Researcher: The target is a DUF3768 domain-containing protein from Hyphomicrobiales: MSNDPAIVAKIRELNDQLRTTATGGKIVIVGALSGQPLSEHAAALSHVRRFDKFDEGNDPYGEHDFGAFEIDGQRYHWKIDYFALDEMSGSEHPEDPNVTVRVLSIYYAEDQ

The starting design is an 85-residue minibinder: QVYRIVNSDSDDASEVAGVFREELINEDALAFVKVLAEMLGLRIIEALIRFFERLLEKVKDPEKRRIVEEMLEVLRKRREELRAQ

Structure prediction before any mutation:
């Protein structure tokens, strides 16, 4: 079941590792944000790296797989998705990096 | 529109370095290097240093040369911090 505390803790560990150190997955900037200057990409990445505002409303399962932040009135999301190795379907085992391609996406909230 | 950043154990910085073509060397690119320096591991940092050293050999524009030199200063400082760990 997806509520196994040990599995959830492993998923959270892998997600935090990707978010804070760019390790164990891919970080992509998508949507309209992708066409903005590199300085805006840098600011967004810095906020994602430092993100720590998880709560029951945005992180009900404790996976640390989503967050929202704001820079100068512009709202951003980041989200981690778990794909199978072919990147065409979802991973059956998100806690297992050997069968999972972990992708963190950063985008404007209105592009969701 | 996908822009990809990958941290790895190899010294192959080609995906990350691909954003730093000479025509894109500016203050925005420097800001991006500052964030990358805080995120990336030692081997990729060393590969980026080699990349920018080679770029500096080709760049003639004094302002772009200044920016690349600042990028190198940031990366070299981070390299030394990581080596001390």
């Amino acid at each position: 079941m997806s509520n196994d505390p040990a599995i959830v803790a492993k998923i959270r560990e892998l997600n935090d590792q990707l978010r804070t150190t760019a390790t164990g997955g891919k970080i992509v900037i998508v949507g309209a944000l992708s066409g903005q200057p590199l300085s805006e990409h840098a600011a967004a990445l810095s906020h994602v790296r430092r993100f720590d505002k998880f709560d029951e409303g945005n992180d009900p399962y404790g996976e640390h797989d989503f967050g929202a932040f704001e820079i100068d009135g512009q709202r951003y999301h980041w989200k981690i998705d778990y794909f199978a190795l072919d990147e065409m379907s979802g991973s059956e085992h998100p806690e297992d990096p050997n069968v999972t391609v972990r992708v963190l996406s950063i985008y404007y909230a209105e592009d969701q | 529109q996908v822009y990809r950043i990958v941290n790895s154990d190899s010294d192959d910085a080609s995906e990350v370095a691909g954003v730093f073509r000479e025509e894109l060397i500016n203050e925005d690119a420097l800001a991006f290097v500052k964030v990358l320096a805080e995120m990336l591991g030692l081997r990729i940092i060393e590969a980026l240093i080699r990349f920018f050293e080679r770029l500096l050999e080709k760049v003639k524009d004094p302002e772009k040369r200044r920016i690349v030199e600042e990028m190198l200063e940031v990366l070299r400082k981070r390299r030394e911090e990581l080596r001390a760990q």

How does it sit?

Modeller: The binder's first strand runs along target residues Lys26 to Ile29, while its second helix lies against the target helix carrying Leu38, Ala42, Leu45 and Arg49. These structures and all the effects on binding, however believable, are computed rather than measured.

Researcher: What does p.Ile5Ala do to the binder?

Modeller: Ile5 makes a backbone hydrogen bond with target Ile27 and rests against target Leu45. The candidate ranks worse and has no reliable pose. Alanine may bury too little surface.

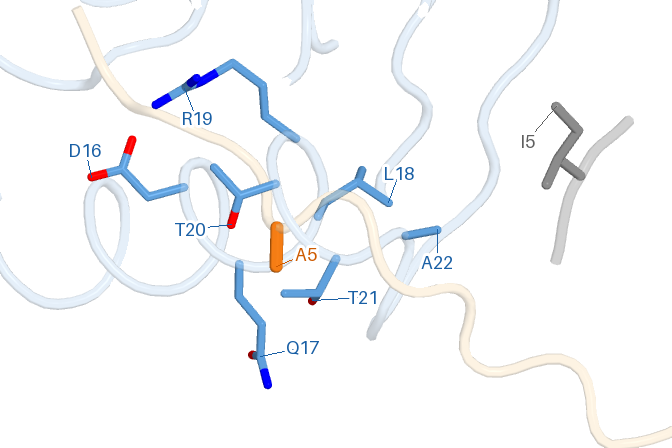
Binder substitution p.Ile5Ala on the earlier pose, with the old side chain gray, the new one orange and target residues Asp16 to Ala22 blue. The close-ups each come from a single predicted structure, whose polar contacts are dashed; the text goes by what most predictions agree on, which may be fewer bonds.

Researcher: And p.Phe32Val, in the second helix?

Modeller: Phe32 covers target Leu38, Ala42 and Leu45. With valine, binding is predicted to be weaker, and the placement is uncertain. A short, beta-branched side chain probably reaches poorly and suits the helix less.

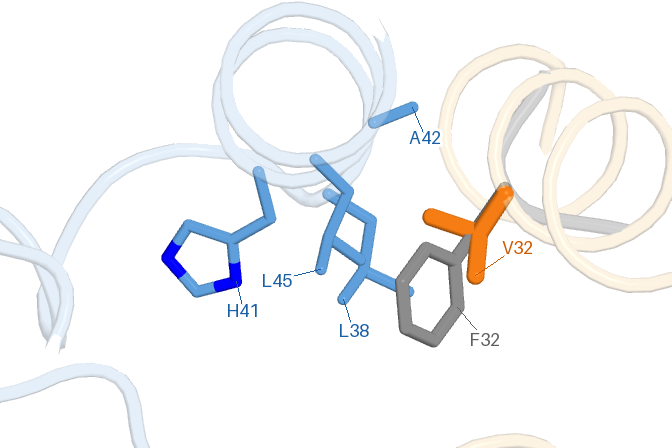
p.Phe32Val on the earlier pose, with target Leu38, His41, Ala42 and Leu45.

Researcher: What about p.Val35Ile?

Modeller: Val35 sits against target Ala42 and Leu45. This candidate ranks worse, without a dependable pose. There may be little room between the helices for another methyl group.

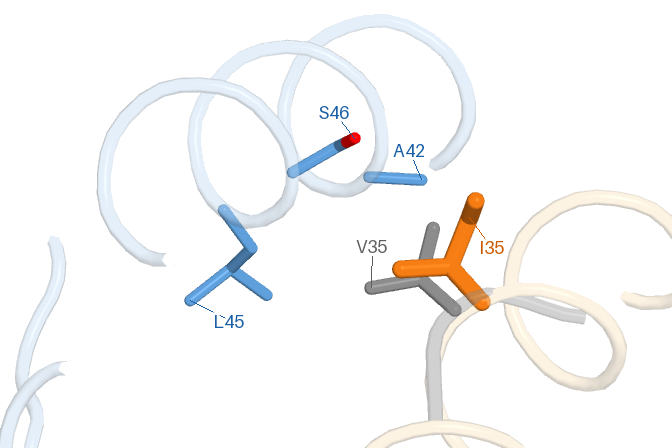
p.Val35Ile beside target Ala42, Leu45 and Ser46.

Researcher: How does p.Val2Ala fare?

Modeller: Val2, in the opening loop, contacts target Val28. The ranking is about the same, so the substitution is not kept. Alanine grazes target Ile29 and Val30, and binder Ile5 loses contact with target Leu45. The valine side chain seems dispensable.

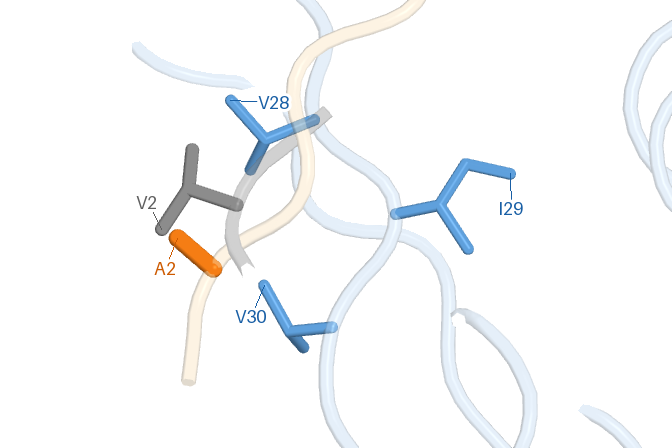
p.Val2Ala with target Val28, Ile29 and Val30.

Researcher: And p.Ala29Lys?

Modeller: Ala29, in the second helix, only brushes target Leu38. By the model, the candidate is less likely to bind, and its position is unresolved. A long, charged side chain may be unwelcome beside that leucine.

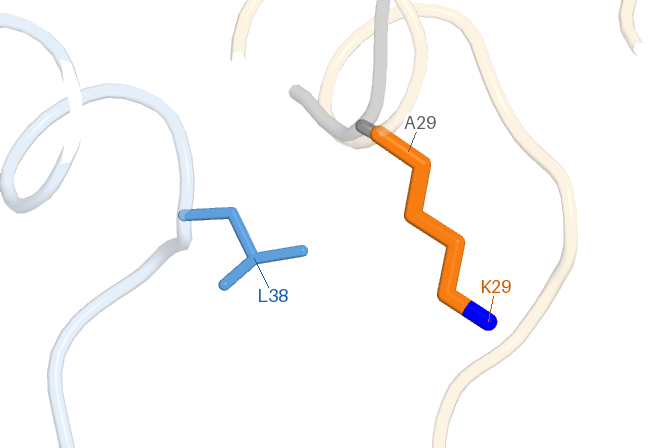
p.Ala29Lys beside target Leu38.

Researcher: What happens with p.Asn7Met and p.Phe32Trp together?

Modeller: Loop residue Asn7 has a backbone hydrogen bond with target Ala22 and touches target Thr23, while Phe32 lies on the target helix. The pair ranks worse, with no trustworthy pose. Tryptophan could be too bulky, but either substitution may be responsible.

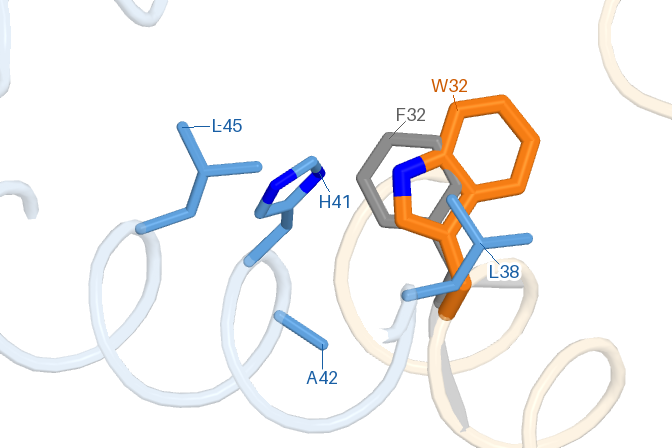
p.Phe32Trp with target Leu38, His41, Ala42 and Leu45.

Researcher: And p.Gln1Met, at the binder's tip?

Modeller: Gln1 lightly touches target Ile29 and Ser34. The candidate is predicted to bind more weakly and cannot be placed reliably. Such faint contacts do not explain why.

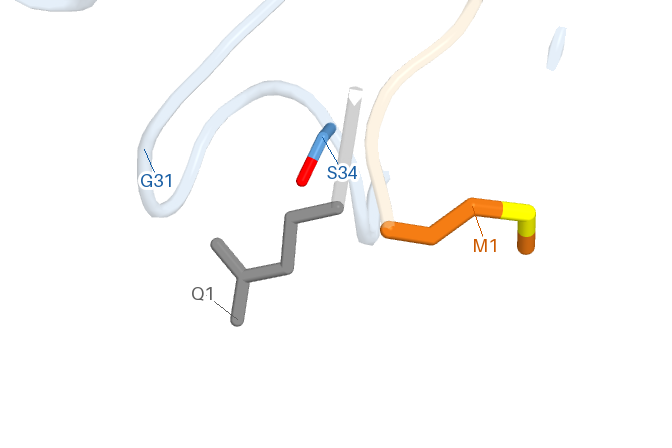
p.Gln1Met near target Gly31 and Ser34.

Researcher: What about p.Arg4Asp with p.Phe32Trp?

Modeller: Strand residue Arg4 lies against target Lys26, positive beside positive, and Phe32 meets target Leu38, Ala42 and Leu45. This pair ranks worse, and its pose is uncertain. Aspartate should remove the repulsion, so suspicion falls on the recurring tryptophan, though no candidate isolates it.

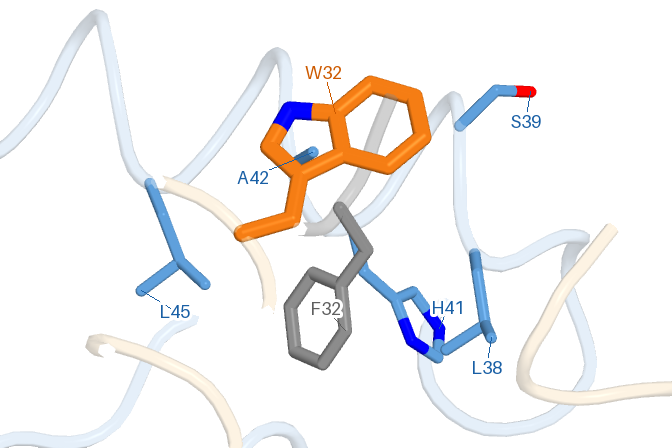
p.Phe32Trp among target Leu38, Ser39, His41, Ala42 and Leu45.

Researcher: And p.Ile5Lys with p.Gly41Pro?

Modeller: Ile5 pairs with target Ile27 and touches target Leu45; Gly41, in a loop, has no consistent contact. The candidate ranks better and becomes the working design. The pose shifts: Lys5 lies against target Lys26 and Val28, despite the like charge, and Pro41 meets target Thr23. Binder Tyr3 moves from target Ile29 to Val28 and Val30, and binder Val2 trades target Val28 for a backbone hydrogen bond to target Ser34. Binder Arg4 escapes the charge of target Lys26. The new strand alignment may fit better, but neither substitution can be credited alone.

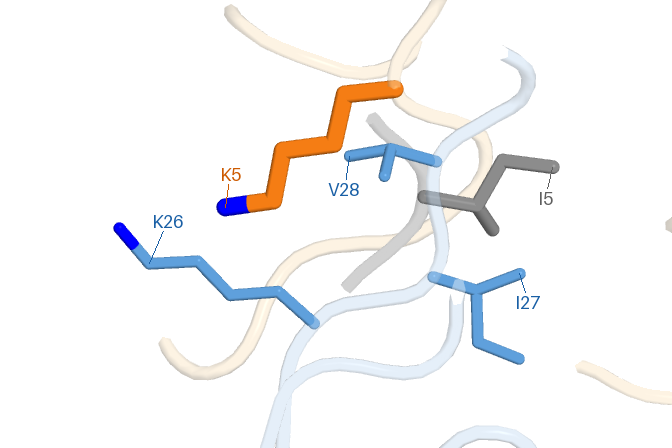
p.Ile5Lys, with the old binder laid onto the new pose beside target Lys26, Ile27 and Val28.

Researcher: From there, what do p.Lys5Arg and p.Val6Ile do?

Modeller: Lys5 contacts target Lys26 and Val28. Val6, just past the strand, now holds the backbone bond to target Ile27 and nestles among target Ile27, Ile29 and Leu45. Predicted binding is essentially unchanged, and neither is kept. Ile6 preserves those contacts, while Arg5 stays by target Lys26 but loses Val28. Both substitutions conserve the chemistry, which probably explains the tolerance.

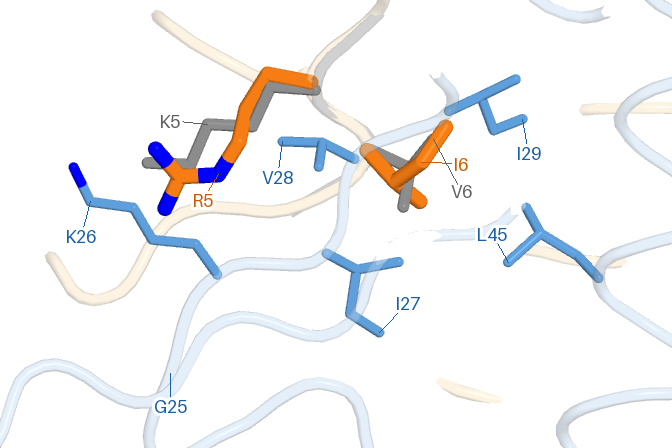
p.Lys5Arg and p.Val6Ile with target Gly25 to Ile29 and Leu45.

Researcher: And p.Val6Tyr?

Modeller: Val6 occupies that hydrophobic patch between the target's strand and helix. Tyrosine ranks far worse and leaves no convincing pose. Its ring probably overfills a space that accepts valine or isoleucine.

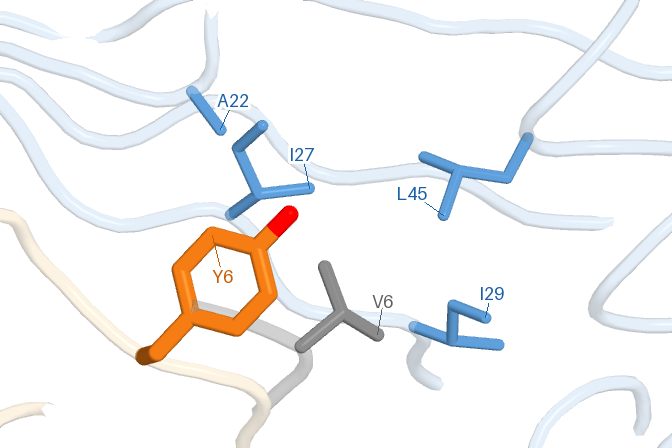
p.Val6Tyr on the earlier pose, with target Ala22, Ile27, Ile29 and Leu45.

Researcher: What about p.Leu40Lys?

Modeller: Loop residue Leu40 just skims target Thr21 and Ala22. The model finds this candidate far less likely to bind and cannot place it with confidence. The contacts explain little; leucine may support the binder's own fold.

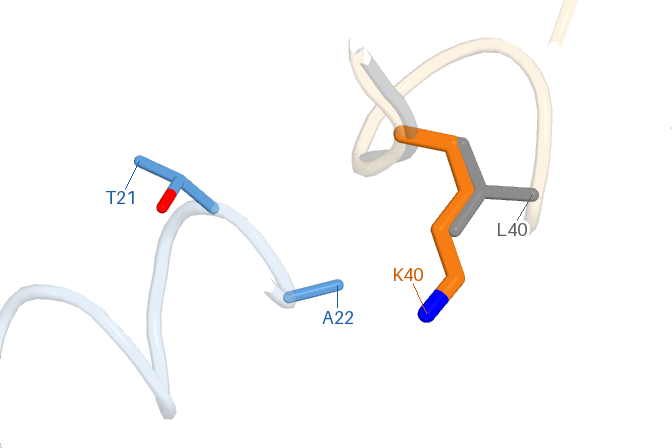
p.Leu40Lys on the earlier pose, near target Thr21 and Ala22.

Researcher: How does p.Phe32Leu fare?

Modeller: Phe32 now touches target Leu38, His41 and Ala42. The candidate is predicted to bind more tightly and becomes the working design. Leu32 retains target Leu38 and Ala42, binder Ala31 gains contact with target Ser39, and binder Val2 gains a backbone bond with target Gly31. Leucine may let the helices settle together while reaching farther than valine, although valine was judged before the pose shifted.

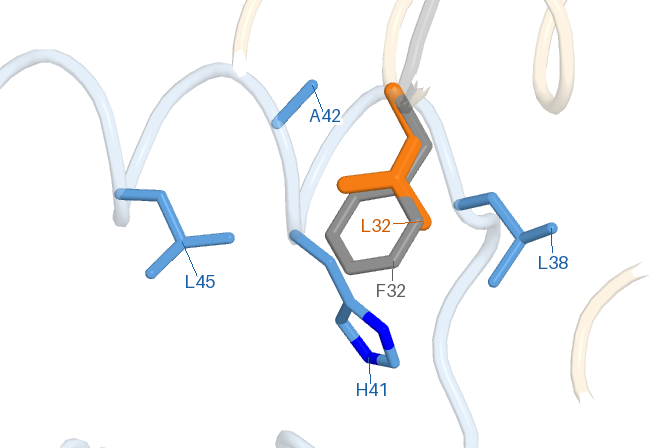
p.Phe32Leu with target Leu38, His41, Ala42 and Leu45.

Researcher: And p.Tyr3Leu with p.Glu38Phe?

Modeller: Strand residue Tyr3 covers target Val28 and Val30. Glu38, in the second helix, makes a salt bridge and a backbone hydrogen bond with target Arg49. The pair ranks far worse, with no secure placement. Losing the aromatic packing, the charge pairing or both could account for it.

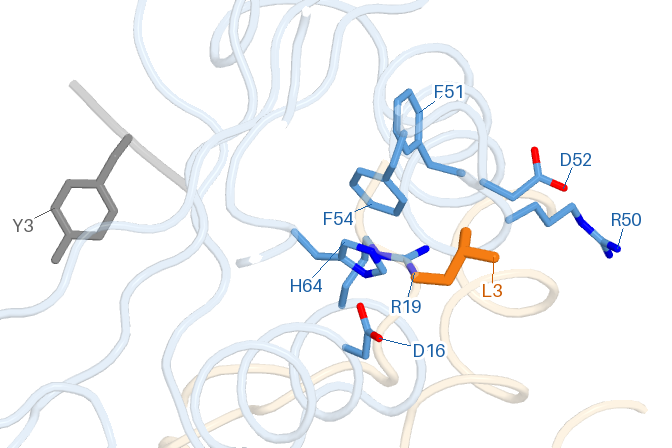
p.Tyr3Leu on the earlier pose, with target residues including Asp16, Arg19, Arg50 and Phe51.

Researcher: What of p.Val35Trp with p.Leu40Phe?

Modeller: Val35 fits against target Ala42, Leu45 and Ser46, and Leu40 grazes target Ala22. Predicted binding is far weaker, and no clear pose emerges. Crowding at position 35 would agree with the isoleucine result, but position 40 may contribute too.

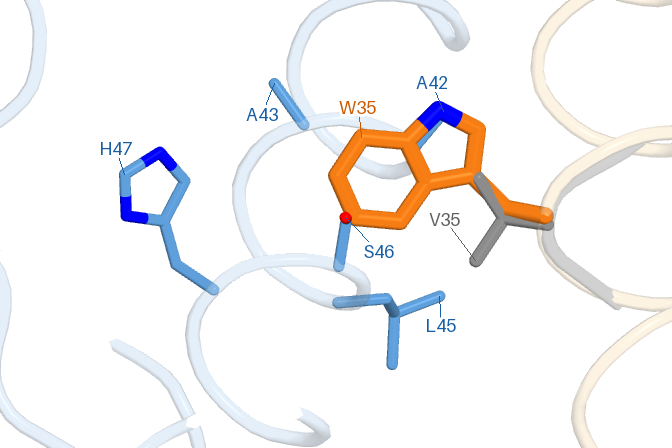
p.Val35Trp on the earlier pose, with target residues including Ala42, Leu45 and Ser46.

Researcher: And p.Ile44Leu?

Modeller: Ile44, in the third helix, has no stable contact with the target. The candidate ranks far better and becomes the working design. Leu44 only brushes target Thr23, too little to explain the gain. Leucine may favor the helix or improve the binder's internal packing.

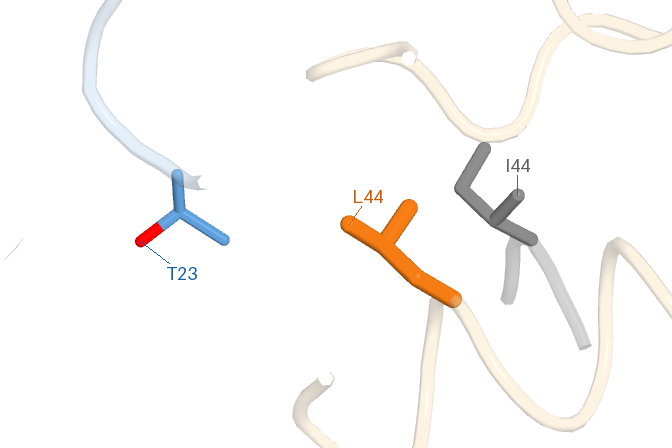
p.Ile44Leu near target Thr23.

Researcher: What does p.Arg4Val do?

Modeller: Arg4 now pairs its backbone with target Ile29 and leans on target Leu38. Valine makes binding far less likely, by the model. Val4 touches target Ile29 without that hydrogen bond. Binder Tyr3, Lys5 and Val6 lose their packing against target Val30, Val28 and Ile27, respectively. Binder Ser8 gains contact with target Thr23 and a hydrogen bond to target Gly24, apparently too little to compensate. Arginine's long side chain may help keep the strand seated.

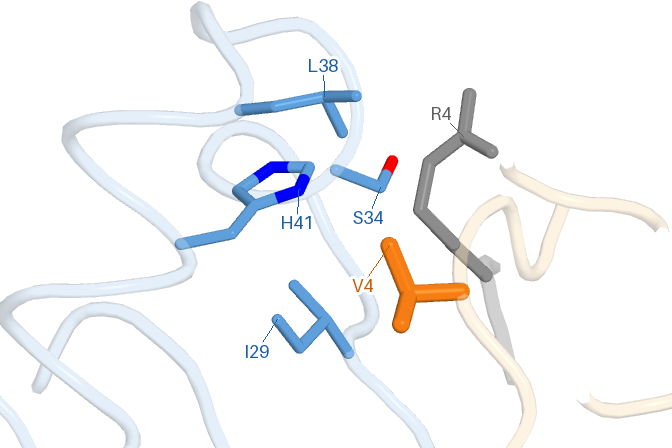
p.Arg4Val with target Ile29, Ser34, Leu38 and His41.

Researcher: Which design comes out best overall?

Modeller: The one carrying p.Ile5Lys, p.Phe32Leu, p.Gly41Pro and p.Ile44Leu. It ranks far better than the start, and its interface is predicted with confidence.

Its sequence is: QVYRKVNSDSDDASEVAGVFREELINEDALALVKVLAEMLPLRLIEALIRFFERLLEKVKDPEKRRIVEEMLEVLRKRREELRAQ

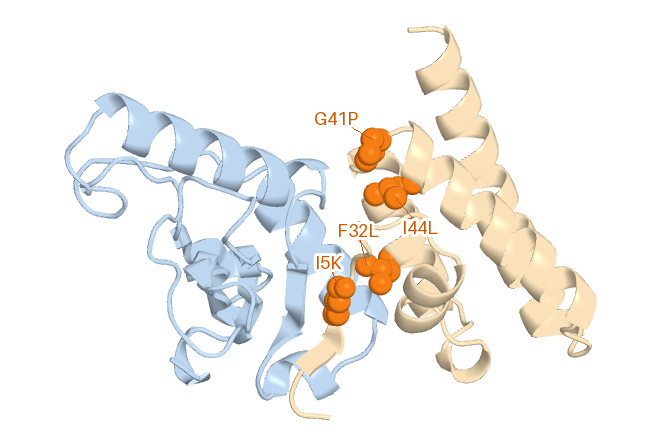
The final complex, with the target pale blue, the binder pale orange and the side chains that differ from the start as orange spheres.

Researcher: So what does this target want from a binder?

Modeller: The predictions favor backbone pairing along its strand, with binder positions 2, 4 and 6 bonded to target Gly31, Ile29 and Ile27. They favor arginine at 4 and valine or isoleucine at 6, and accept a long, positive side chain at 5. Binder Tyr3 covers the target's valines, while binder Asn7 and Asp9 hydrogen-bond to the neighboring target loop.

Against the target helix, they favor modest hydrophobic side chains: leucine at 32 and valine at 35. Binder Asp28 and Glu38 flank these, bonding to target Ser39 and Arg49, and binder Met39 spans the target's loop and helix. Leucine at 44 is strongly favored despite scant contact, and proline at 41 is supported only together with Lys5.

The predictions argue against tyrosine at 6, valine at 4 or 32, added bulk at 35 and lysine at 29 or 40. Tryptophan at 32 and replacing Tyr3 or Glu38 also look unfavorable, though that evidence comes only from paired substitutions.